The target was a MarR family transcriptional regulator from Ilyobacter, with the sequence: MKEPLGRTVKFLNIEIRKFLDFHLNEYQLGNGQFAIVIEVSENKGINQDALAQKMGVDKTTIAKTVKKLVENGYIIKEEDENDRRSKKLYTTHKADLIFKKIKKLINLEKQVLTHGISQEEIKIFLKVVDCMKSNISEYLESGGSSDWKK

The starting binder was a nanobody, numbered sequentially along its chain: QVQLVESGGGLVQPGGSLRLSCAASGFTLSDARNAWFRQAPGKEREGVSWLRRITGEPTYVDSVKDRFTISRHNANNTVYLQMNMLKPEDTAIYYCAARRESELSPFLGYRNYWGQGTQVTVSS

This is the structural model for those sequences.
Amino acid sequence: MKEPLGRTVKFLNIEIRKFLDFHLNEYQLGNGQFAIVIEVSENKGINQDALAQKMGVDKTTIAKTVKKLVENGYIIKEEDENDRRSKKLYTTHKADLIFKKIKKLINLEKQVLTHGISQEEIKIFLKVVDCMKSNISEYLESGGSSDWKK
Amino acid sequence: QVQLVESGGGLVQPGGSLRLSCAASGFTLSDARNAWFRQAPGKEREGVSWLRRITGEPTYVDSVKDRFTISRHNANNTVYLQMNMLKPEDTAIYYCAARRESELSPFLGYRNYWGQGTQVTVSS
């Protein structure tokens, strides 16, 4: 094999990243902020401590990020009547509109990436990538470094 | 709501067999990578067996290879672990796990779902 396989995948990811940043820059949300908004959307009413634990991120980072998301109108906090130190997190309608736009963007990304490539070649590519991801995960697991978090 | 429910654990003598079941609800198991993990007393949770998502190919850690068989029955949305020639070293809580990818954001890592676990004890 002539090309460094890992480097090839890395540069494809860089190009996809550029595409996503181009279309999502107007929302002024970084990768971590998108991840938190999605997590709250899927776990409505989650508190910040539970969110930090679920995402494996320290509490200070979660608090700062949530504060910015509230200021930008993506998340609201509600008081928990049973625990005044704990606030429940919910996404807003503004966040829901972004999810709709992200779905459209993912379809556009697919169209751009697959231009000039047959469906059969894409099916093979997806199969190969899944196998490569599994090979790395299994290698790490056999070495005692599980990437399956609780 | 995604749920994974294990069953089939118990007490068995060395050399015996058990079949663990993991019934999934809230998603289709064949759309995910399926796995069995175990945690022995005083040890870290470790992977035991996996099914690859697209090919369905089973893989195993060396310590259970040729003794354990992972399989999936799509009709009942259940993954199994057939455990033969059990040893005291196989004593552990066994967990069913599934790994899904989010369609909403390329910024998320994998979504791992876990069952509550089922106890397997291999003792004379």
């Amino acid at each position: 094999m002539k090309e460094p396989l890992g480097r090839t995948v890395k540069f494809l990811n860089i190009e996809i990243r550029k595409f996503l940043d181009f279309h999502l820059n107007e929302y002024q949300l970084g990768n971590g902020q998108f991840a938190i908004v999605i997590e709250v959307s899927e776990n409505k009413g989650i508190n910040q401590d539970a969110l930090a634990q679920k995402m494996g991120v320290d509490k200070t980072t979660i608090a700062k990020t949530v504060k910015k998301l509230v200021e930008n109108g993506y998340i609201i906090k509600e008081e928990d009547e049973n625990d005044r130190r704990s606030k429940k997190l919910y996404t807003t309608h503004k966040a829901d509109l972004i999810f709709k736009k992200i779905k459209k963007l993912i379809n556009l990304e697919k169209q751009v990436l697959t231009h000039g490539i047959s469906q059969e070649e894409i099916k093979i590519f997806l199969k190969v990538v899944d196998c490569m991801k599994s090979n790395i995960s299994e290698y790490l697991e056999s070495g005692g470094s599980s990437d399956w978090k609780k | 709501q995604v749920q994974l429910v294990e069953s089939g654990g118990g007490l068995v003598q060395p050399g015996g067999s058990l079949r663990l079941s993991c019934a999934a609800s809230g998603f289709t198991l064949s759309d995910a990578r399926n796995a069995w993990f175990r945690q022995a007393p005083g040890k870290e949770r470790e992977g035991v067996s996996w099914l690859r998502r697209i090919t369905g190919e089973p893989t195993y850690v060396d310590s259970v290879k040729d003794r354990f068989t992972i399989s999936r029955h799509n009709a009942n949305n259940t993954v199994y672990l057939q455990m033969n020639m059990l040893k005291p070293e196989d004593t552990a809580i066994y967990y069913c796990a599934a790994r899904r990818e989010s369609e909403l954001s390329p910024f998320l890592g994998y979504r791992n779902y876990w069952g509550q676990g089922t106890q397997v004890t291999v003792s004379s």

Nothing was measured in a laboratory; all structures and outcomes are computational predictions.

The first design carried I54N in CDR2. Binder Ile54 lay against target Leu126, Lys127 and Asp130, and its backbone hydrogen-bonded to Asp130. Predicted affinity declined from that of the parent, meaning the best design so far, and the starting sequence was kept. Asn54 touched only Asp130, which suggested that a small amide covered this stretch of helix less well than a branched hydrocarbon.

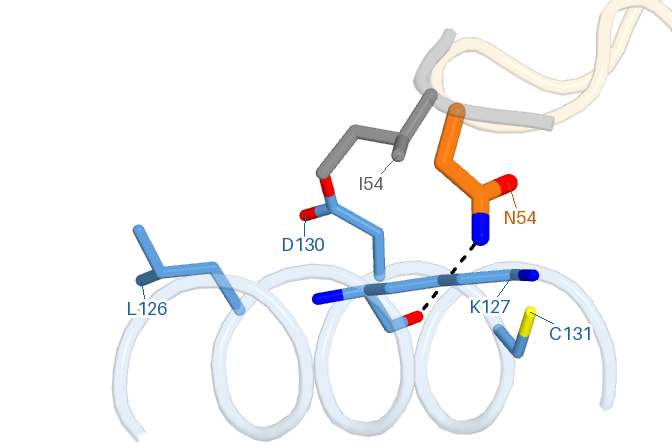
I54N beside target Leu126, Lys127, Asp130 and Cys131, with the old side chain in gray, the new one in orange and target residues in blue. The close-ups each come from a single predicted structure, whose polar contacts are dashed; the text counts only contacts that most of the models share.

L104W enlarged a CDR3 leucine that only grazed target Ile38, Glu42, Ile102, Lys103 and Ile106. The predicted consequence for complex formation was a large loss, and Leu104 stayed. The variant could not be placed reliably on the target. Although the leucine fitted loosely, the space around it was probably too small for an indole ring.

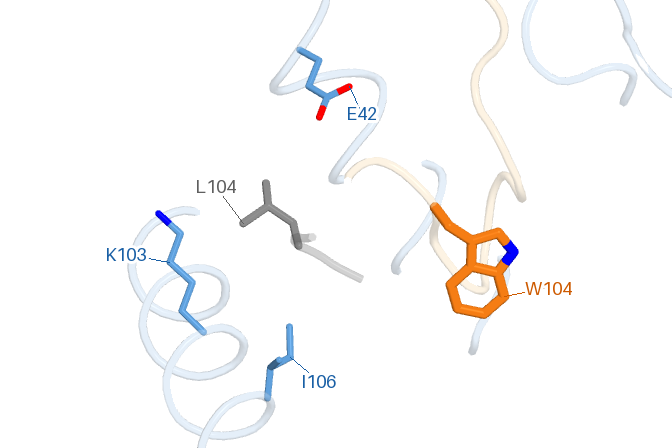
L104W, laid onto the parent's pose, with target Glu42, Lys103 and Ile106.

R33M removed a charge from CDR1, where Arg33 rested on target Ser134 and Trp148, hydrogen-bonded to Ser137 and formed a salt bridge with Glu138. The variant was predicted to match the parent as a binder and was not adopted. Met33 kept the packing but neither polar bond, and binder Trp50 lost contact with target Trp148. Those polar bonds apparently added little, perhaps because water competed for the same groups.

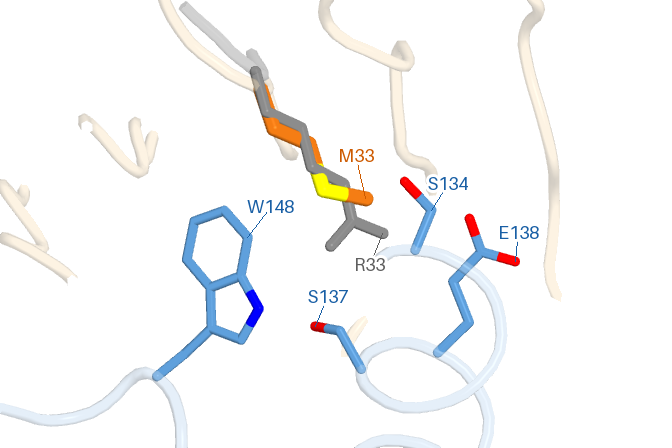
R33M with target Ser134, Ser137, Glu138 and Trp148.

L104I exchanged binder Leu104, with its light contacts around target Ile38, Ile102 and Ile106, for its beta-branched isomer. With this mutation applied, modelled binding was maintained, and the parent remained in place. Ile104 settled against all three target isoleucines. The site thus seemed to accept another aliphatic residue of the same size without rewarding the closer contact.

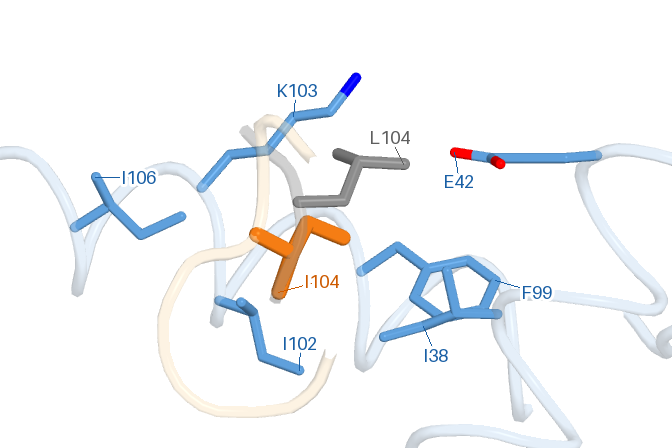
L104I among target Ile38, Phe99, Ile102 and Ile106.

R52V shortened a CDR2 arginine that leaned on target Ser134, hydrogen-bonded to Asn135 and paired with Glu138. By the model's reckoning, the variant was a far weaker binder than the parent, and it was discarded. No dependable complex emerged. Valine presumably lacked both the reach and the positive charge suited to this polar, acidic helix face.

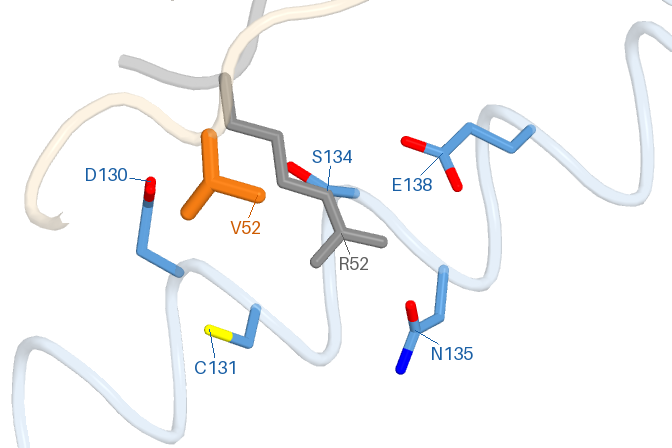
R52V with target Ser134, Asn135 and Glu138.

L104F/F107D/N112W changed three CDR3 residues. Binder Leu104 brushed the patch around target Ile38, binder Phe107 lay against target Arg17, Leu24, Asn31 and Phe34, and binder Asn112 touched target Trp148. Predicted affinity fell steeply, so none of the mutations was kept. The binding geometry was too uncertain to interpret. Placing a carboxylate among the largely nonpolar neighbours of position 107 was a plausible cost, but it could not be separated from the two added rings.

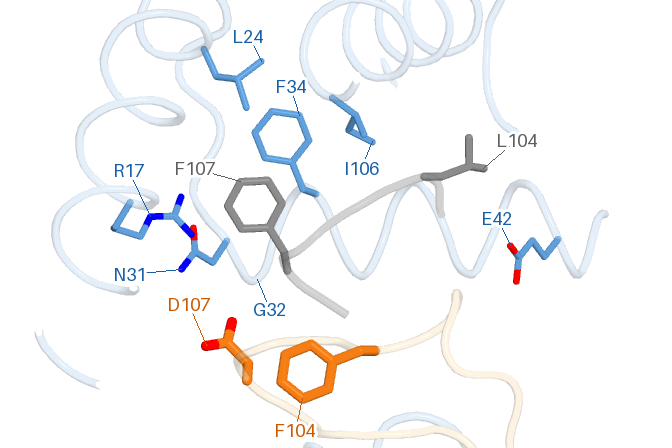
F107D and L104F, laid onto the parent's pose, with target Arg17, Leu24, Phe34, Glu42 and Ile106.

R52K/P106Y/L108R spanned CDR2 and CDR3. Binder Arg52 engaged target Ser134, Asn135 and Glu138, while binder Pro106 touched target Leu20 and binder Leu108 covered target Ala35 and Ile38. The computed effect on complex formation was a gain, and this design became the parent. Lys52 lay along target Cys131 and Ser134 without the arginine's polar bonds. Tyr106 reached target Ile16 as well as Leu20, and Arg108 kept contact with target Ile38 while forming a salt bridge to Glu42. Broader hydrophobic coverage and the new ion pair may both have helped, although no single mutation could be credited.

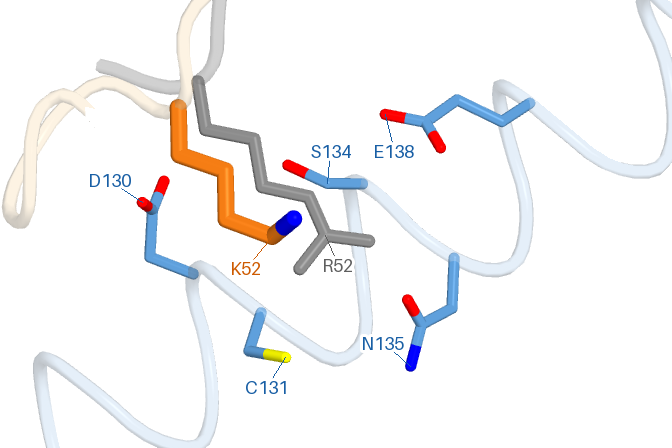
R52K with target Cys131, Ser134, Asn135 and Glu138.

S102D placed an acid at a CDR3 position where serine had no persistent contact with the target. The variant was predicted to outperform the parent and replaced it. Asp102 also lacked a steady partner, but binder Lys52 and the backbone of Thr55 now engaged target Asp130, and binder Arg33 hydrogen-bonded to the backbone of target Lys133. Direct contacts did not explain the gain; an effect on loop conformation was one possibility.

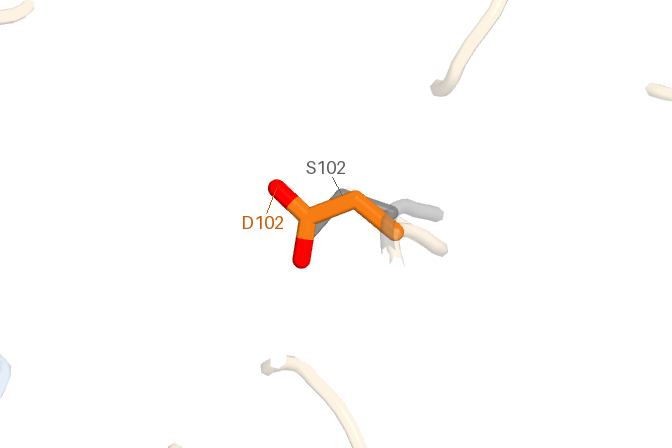
S102D, with no target residue near enough to be drawn.

I54V/L104V/F107W resized three hydrophobic side chains. In the parent, Ile54 met target Leu126 and Asp130, Leu104 met target Ile38, Phe99 and Ile102, and Phe107 met target Leu24, Phe34 and Ile102. With these mutations applied, predicted binding was greatly reduced, and the parent was retained. Val54 preserved the backbone bond to Asp130, Val104 reached only Ile38, and Trp107 added contact with target Leu20 and a hydrogen bond to Asn31. The valines may have left gaps, or the indole may have strained the loop despite its wider contacts.

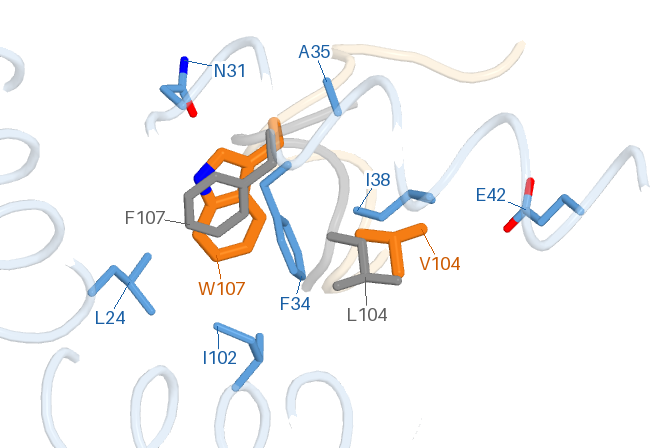
F107W and L104V with target Leu24, Asn31, Phe34, Ile38 and Ile102.

E101W replaced the CDR3 glutamate that formed a salt bridge with target Lys133. The model rated the variant a much weaker binder, and Glu101 stayed. Trp101 found no lasting partner, and binder Lys52 and Thr55 lost their contacts with target Asp130, although binder Arg33 regained its pairing with target Glu138. The charge pair with Lys133 probably helped to anchor the loop, though the bulk of tryptophan could also have been responsible.

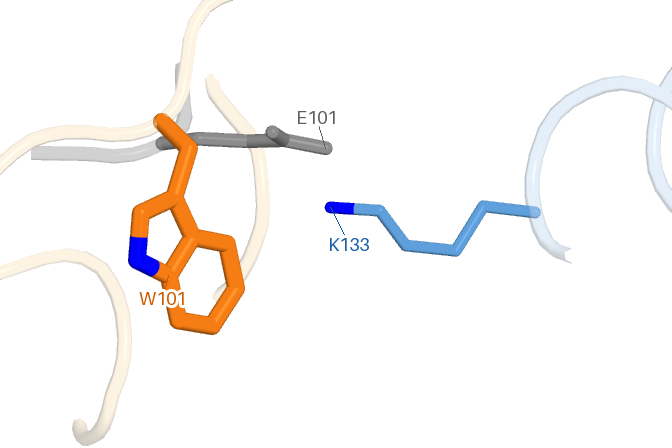
E101W beside target Lys133.

N112Y altered a residue late in CDR3, where asparagine hydrogen-bonded to the backbone of target Asp147 and rested on Trp148. Predicted affinity improved, and the mutation was carried forward. Tyr112 itself made no stable target contact, but the nanobody shifted. Binder Arg33 left target Lys133, Ser137 and Trp148 for a salt bridge with Glu141, which also gained packing from framework Phe37 and a backbone hydrogen bond with framework Gly47. The benefit seemed indirect, with a hold on the target's tail exchanged for a better seat on the preceding helix.

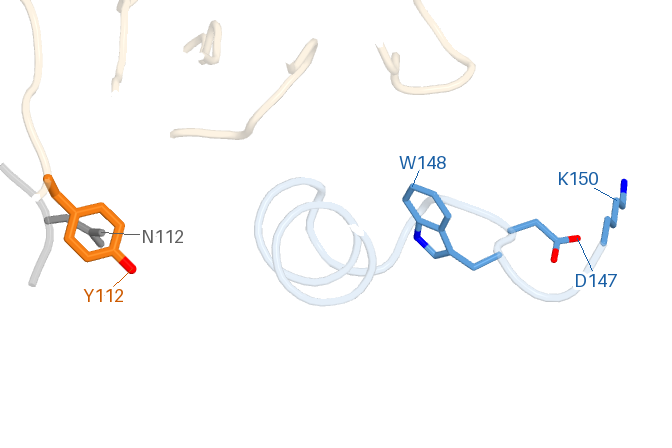
N112Y with target Asp147, Trp148 and Lys150.

F107M substituted a flexible chain for the CDR3 ring that now sat among target Leu20, Leu24, Phe34, Ile38 and Ile102. The modelled result for complex formation was a loss, and Phe107 was kept. Met107 touched only Phe34. Hydrophobicity alone was apparently insufficient, as the broad phenyl ring spanned parts of the pocket that methionine left uncovered.

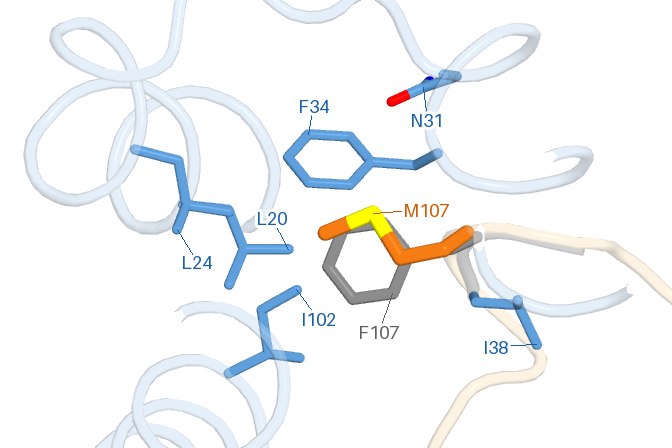
F107M among target Leu20, Leu24, Phe34, Ile38 and Ile102.

F107P put proline in place of the same ring in that nonpolar pocket. The parent was predicted to be by far the better binder and was retained. No trustworthy arrangement of the complex was obtained. Proline would be expected both to vacate much of the pocket and to constrain the CDR3 backbone, which may explain why it cost more than methionine.

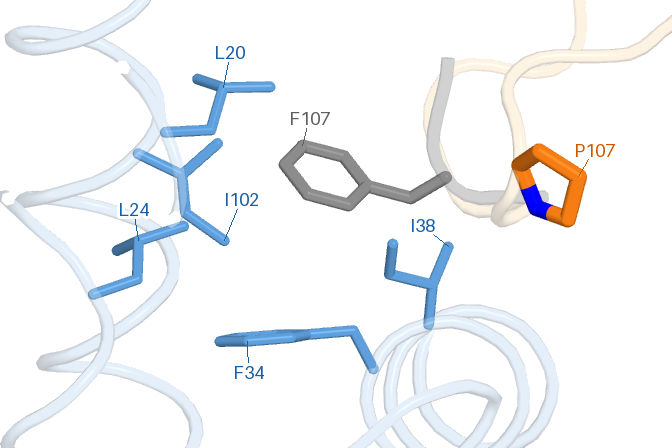
F107P, laid onto the parent's pose, with target Leu20, Leu24, Phe34, Ile38 and Ile102.

W50H/Y110Q/R111N combined one CDR2 mutation with two in CDR3. Binder Trp50 lay on target Glu138 and hydrogen-bonded to Glu141, binder Tyr110 skimmed target Lys133, and binder Arg111 formed salt bridges with target Glu39 and Glu42. With all three applied, computed binding was sharply reduced, and the design was dropped. His50 preserved the tryptophan's contacts, but Gln110 and Asn111 had no steady partners. The nanobody moved, and its Arg33 and Lys52 lost their salt bridges. Removing the charge opposite Glu39 and Glu42 was a likely contributor, though it was not tested alone.

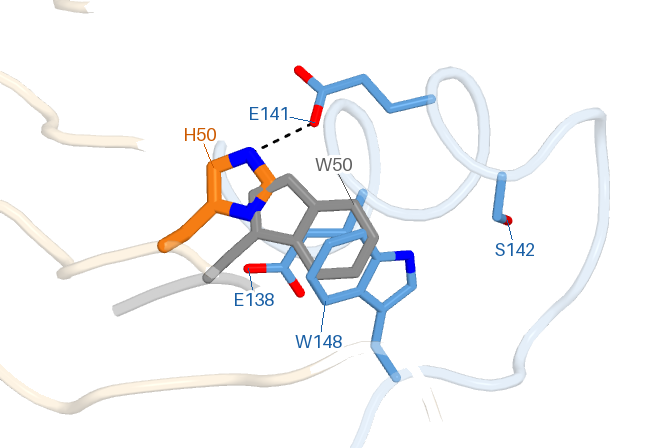
W50H with target Glu138, Glu141, Ser142 and Trp148.

R53P/F107Y/R108F involved the same two loops. Binder Arg53 held target Asp130 through a salt bridge and a backbone hydrogen bond, binder Phe107 filled the nonpolar pocket, and binder Arg108 lay over target Ala35 and Ile38 while pairing with Glu42. Predicted affinity dropped far below that of the parent, which was kept. In a shifted complex, Pro53 merely touched Asp130, Tyr107 lay outside the pocket at target Asn31 and Gly32, and Phe108 had moved to target Val57. The lost ion pairs and the cost of burying a hydroxyl could each have promoted this displacement.

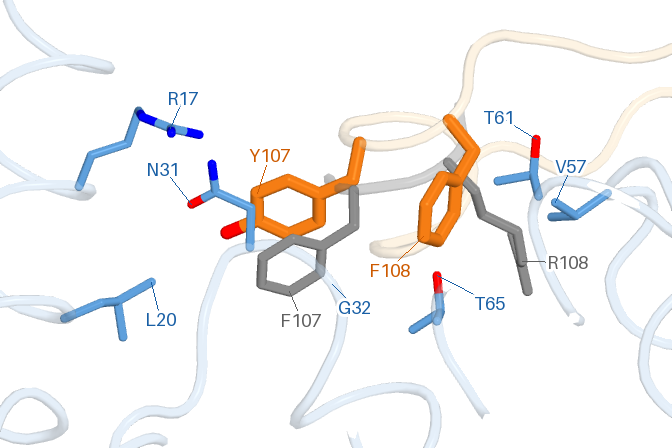
F107Y and R108F, with the parent laid onto the new pose, near target Asn31, Gly32 and Val57.

R108N changed only the CDR3 arginine that covered target Ala35 and Ile38 and paired with Glu42. By the model's estimate, the variant was a weaker binder, so Arg108 remained. Asn108 retained the packing and hydrogen-bonded to target Glu39 and the backbone of Ala35, but the bridge to Glu42 was gone, as were those made by binder Lys52 and Arg53. Neutral hydrogen bonds seemed a poor substitute for a long, positive side chain beside this acidic patch.

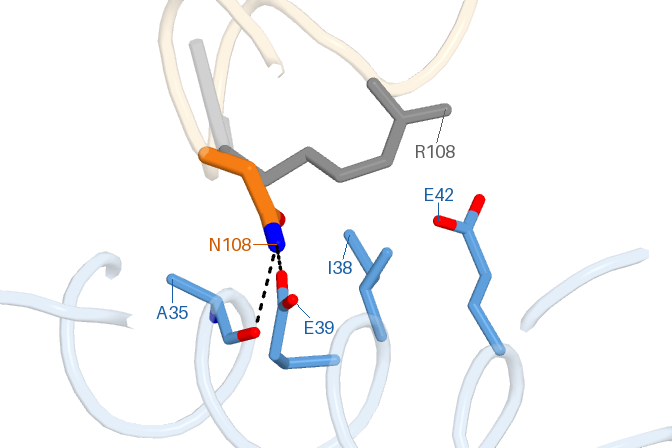
R108N with target Ala35, Ile38, Glu39 and Glu42.

W50L replaced the CDR2 indole that rested on target Glu138 and donated a hydrogen bond to Glu141. The predicted consequence for complex formation was a large loss, and Trp50 was retained. Leu50 made no consistent contact, binder Arg33 and Gly47 released target Glu141, and binder Lys52 lost its bridge to target Glu138. A ring bearing a hydrogen-bond donor therefore appeared to support the surrounding polar network.

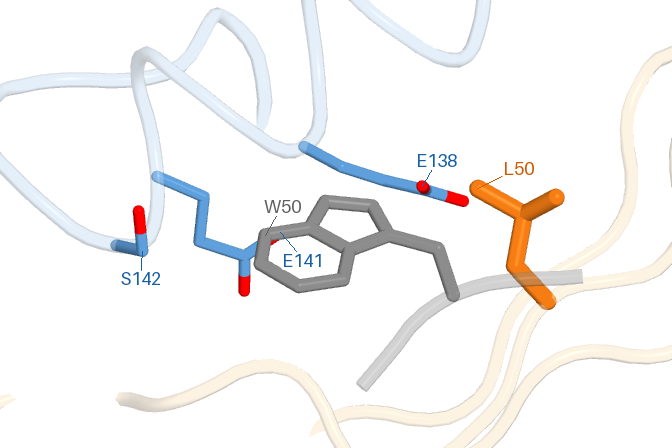
W50L with target Glu138, Glu141 and Ser142.

The best design overall carried R52K/S102D/P106Y/L108R/N112Y and was predicted to bind far better than the starting nanobody, through a confidently modelled interface. Its sequence was: QVQLVESGGGLVQPGGSLRLSCAASGFTLSDARNAWFRQAPGKEREGVSWLKRITGEPTYVDSVKDRFTISRHNANNTVYLQMNMLKPEDTAIYYCAARREDELSYFRGYRYYWGQGTQVTVSS

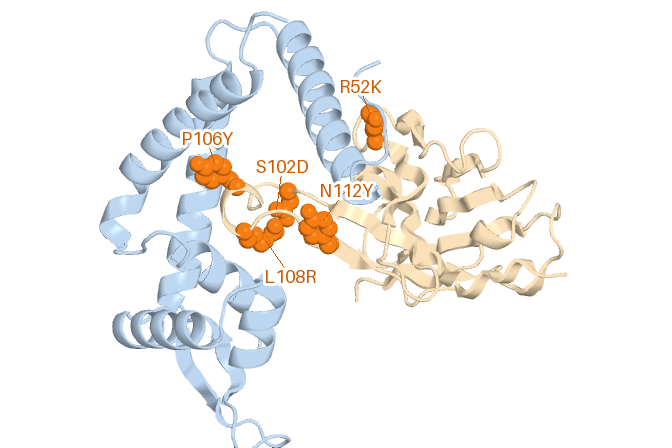
The whole final complex, with the target in pale blue, the binder in pale orange and side chains that differ from the start as orange spheres.

Taken together, the predictions favoured a binder that engaged two surfaces of this target. On the first, a nonpolar pocket formed by target Leu20, Leu24, Phe34, Ile38 and Ile102 was best served by phenylalanine at binder position 107, with leucine or isoleucine nearby at 104. The acidic edge at target Glu39 and Glu42 suited binder Arg108 and probably Arg111. Binder Tyr106 extended the coverage to target Ile16, although, like Arg111, it was assessed only in combination.

On the second surface, the helix running from target Leu126 to Glu141, the predictions favoured binder Trp50 for packing and hydrogen bonding, a long basic residue at 52, hydrophobic Ile54, and Glu101 opposite target Lys133. Binder Arg53 also paired with target Asp130, but its share was not isolated. Binder Asp102 and Tyr112 helped without forming steady bonds to the target, and contact with target Trp148 appeared dispensable. The predictions disfavoured tryptophan at binder positions 101 and 104, methionine or proline at 107, asparagine at 54 or 108, and smaller aliphatic residues at 50 and 52.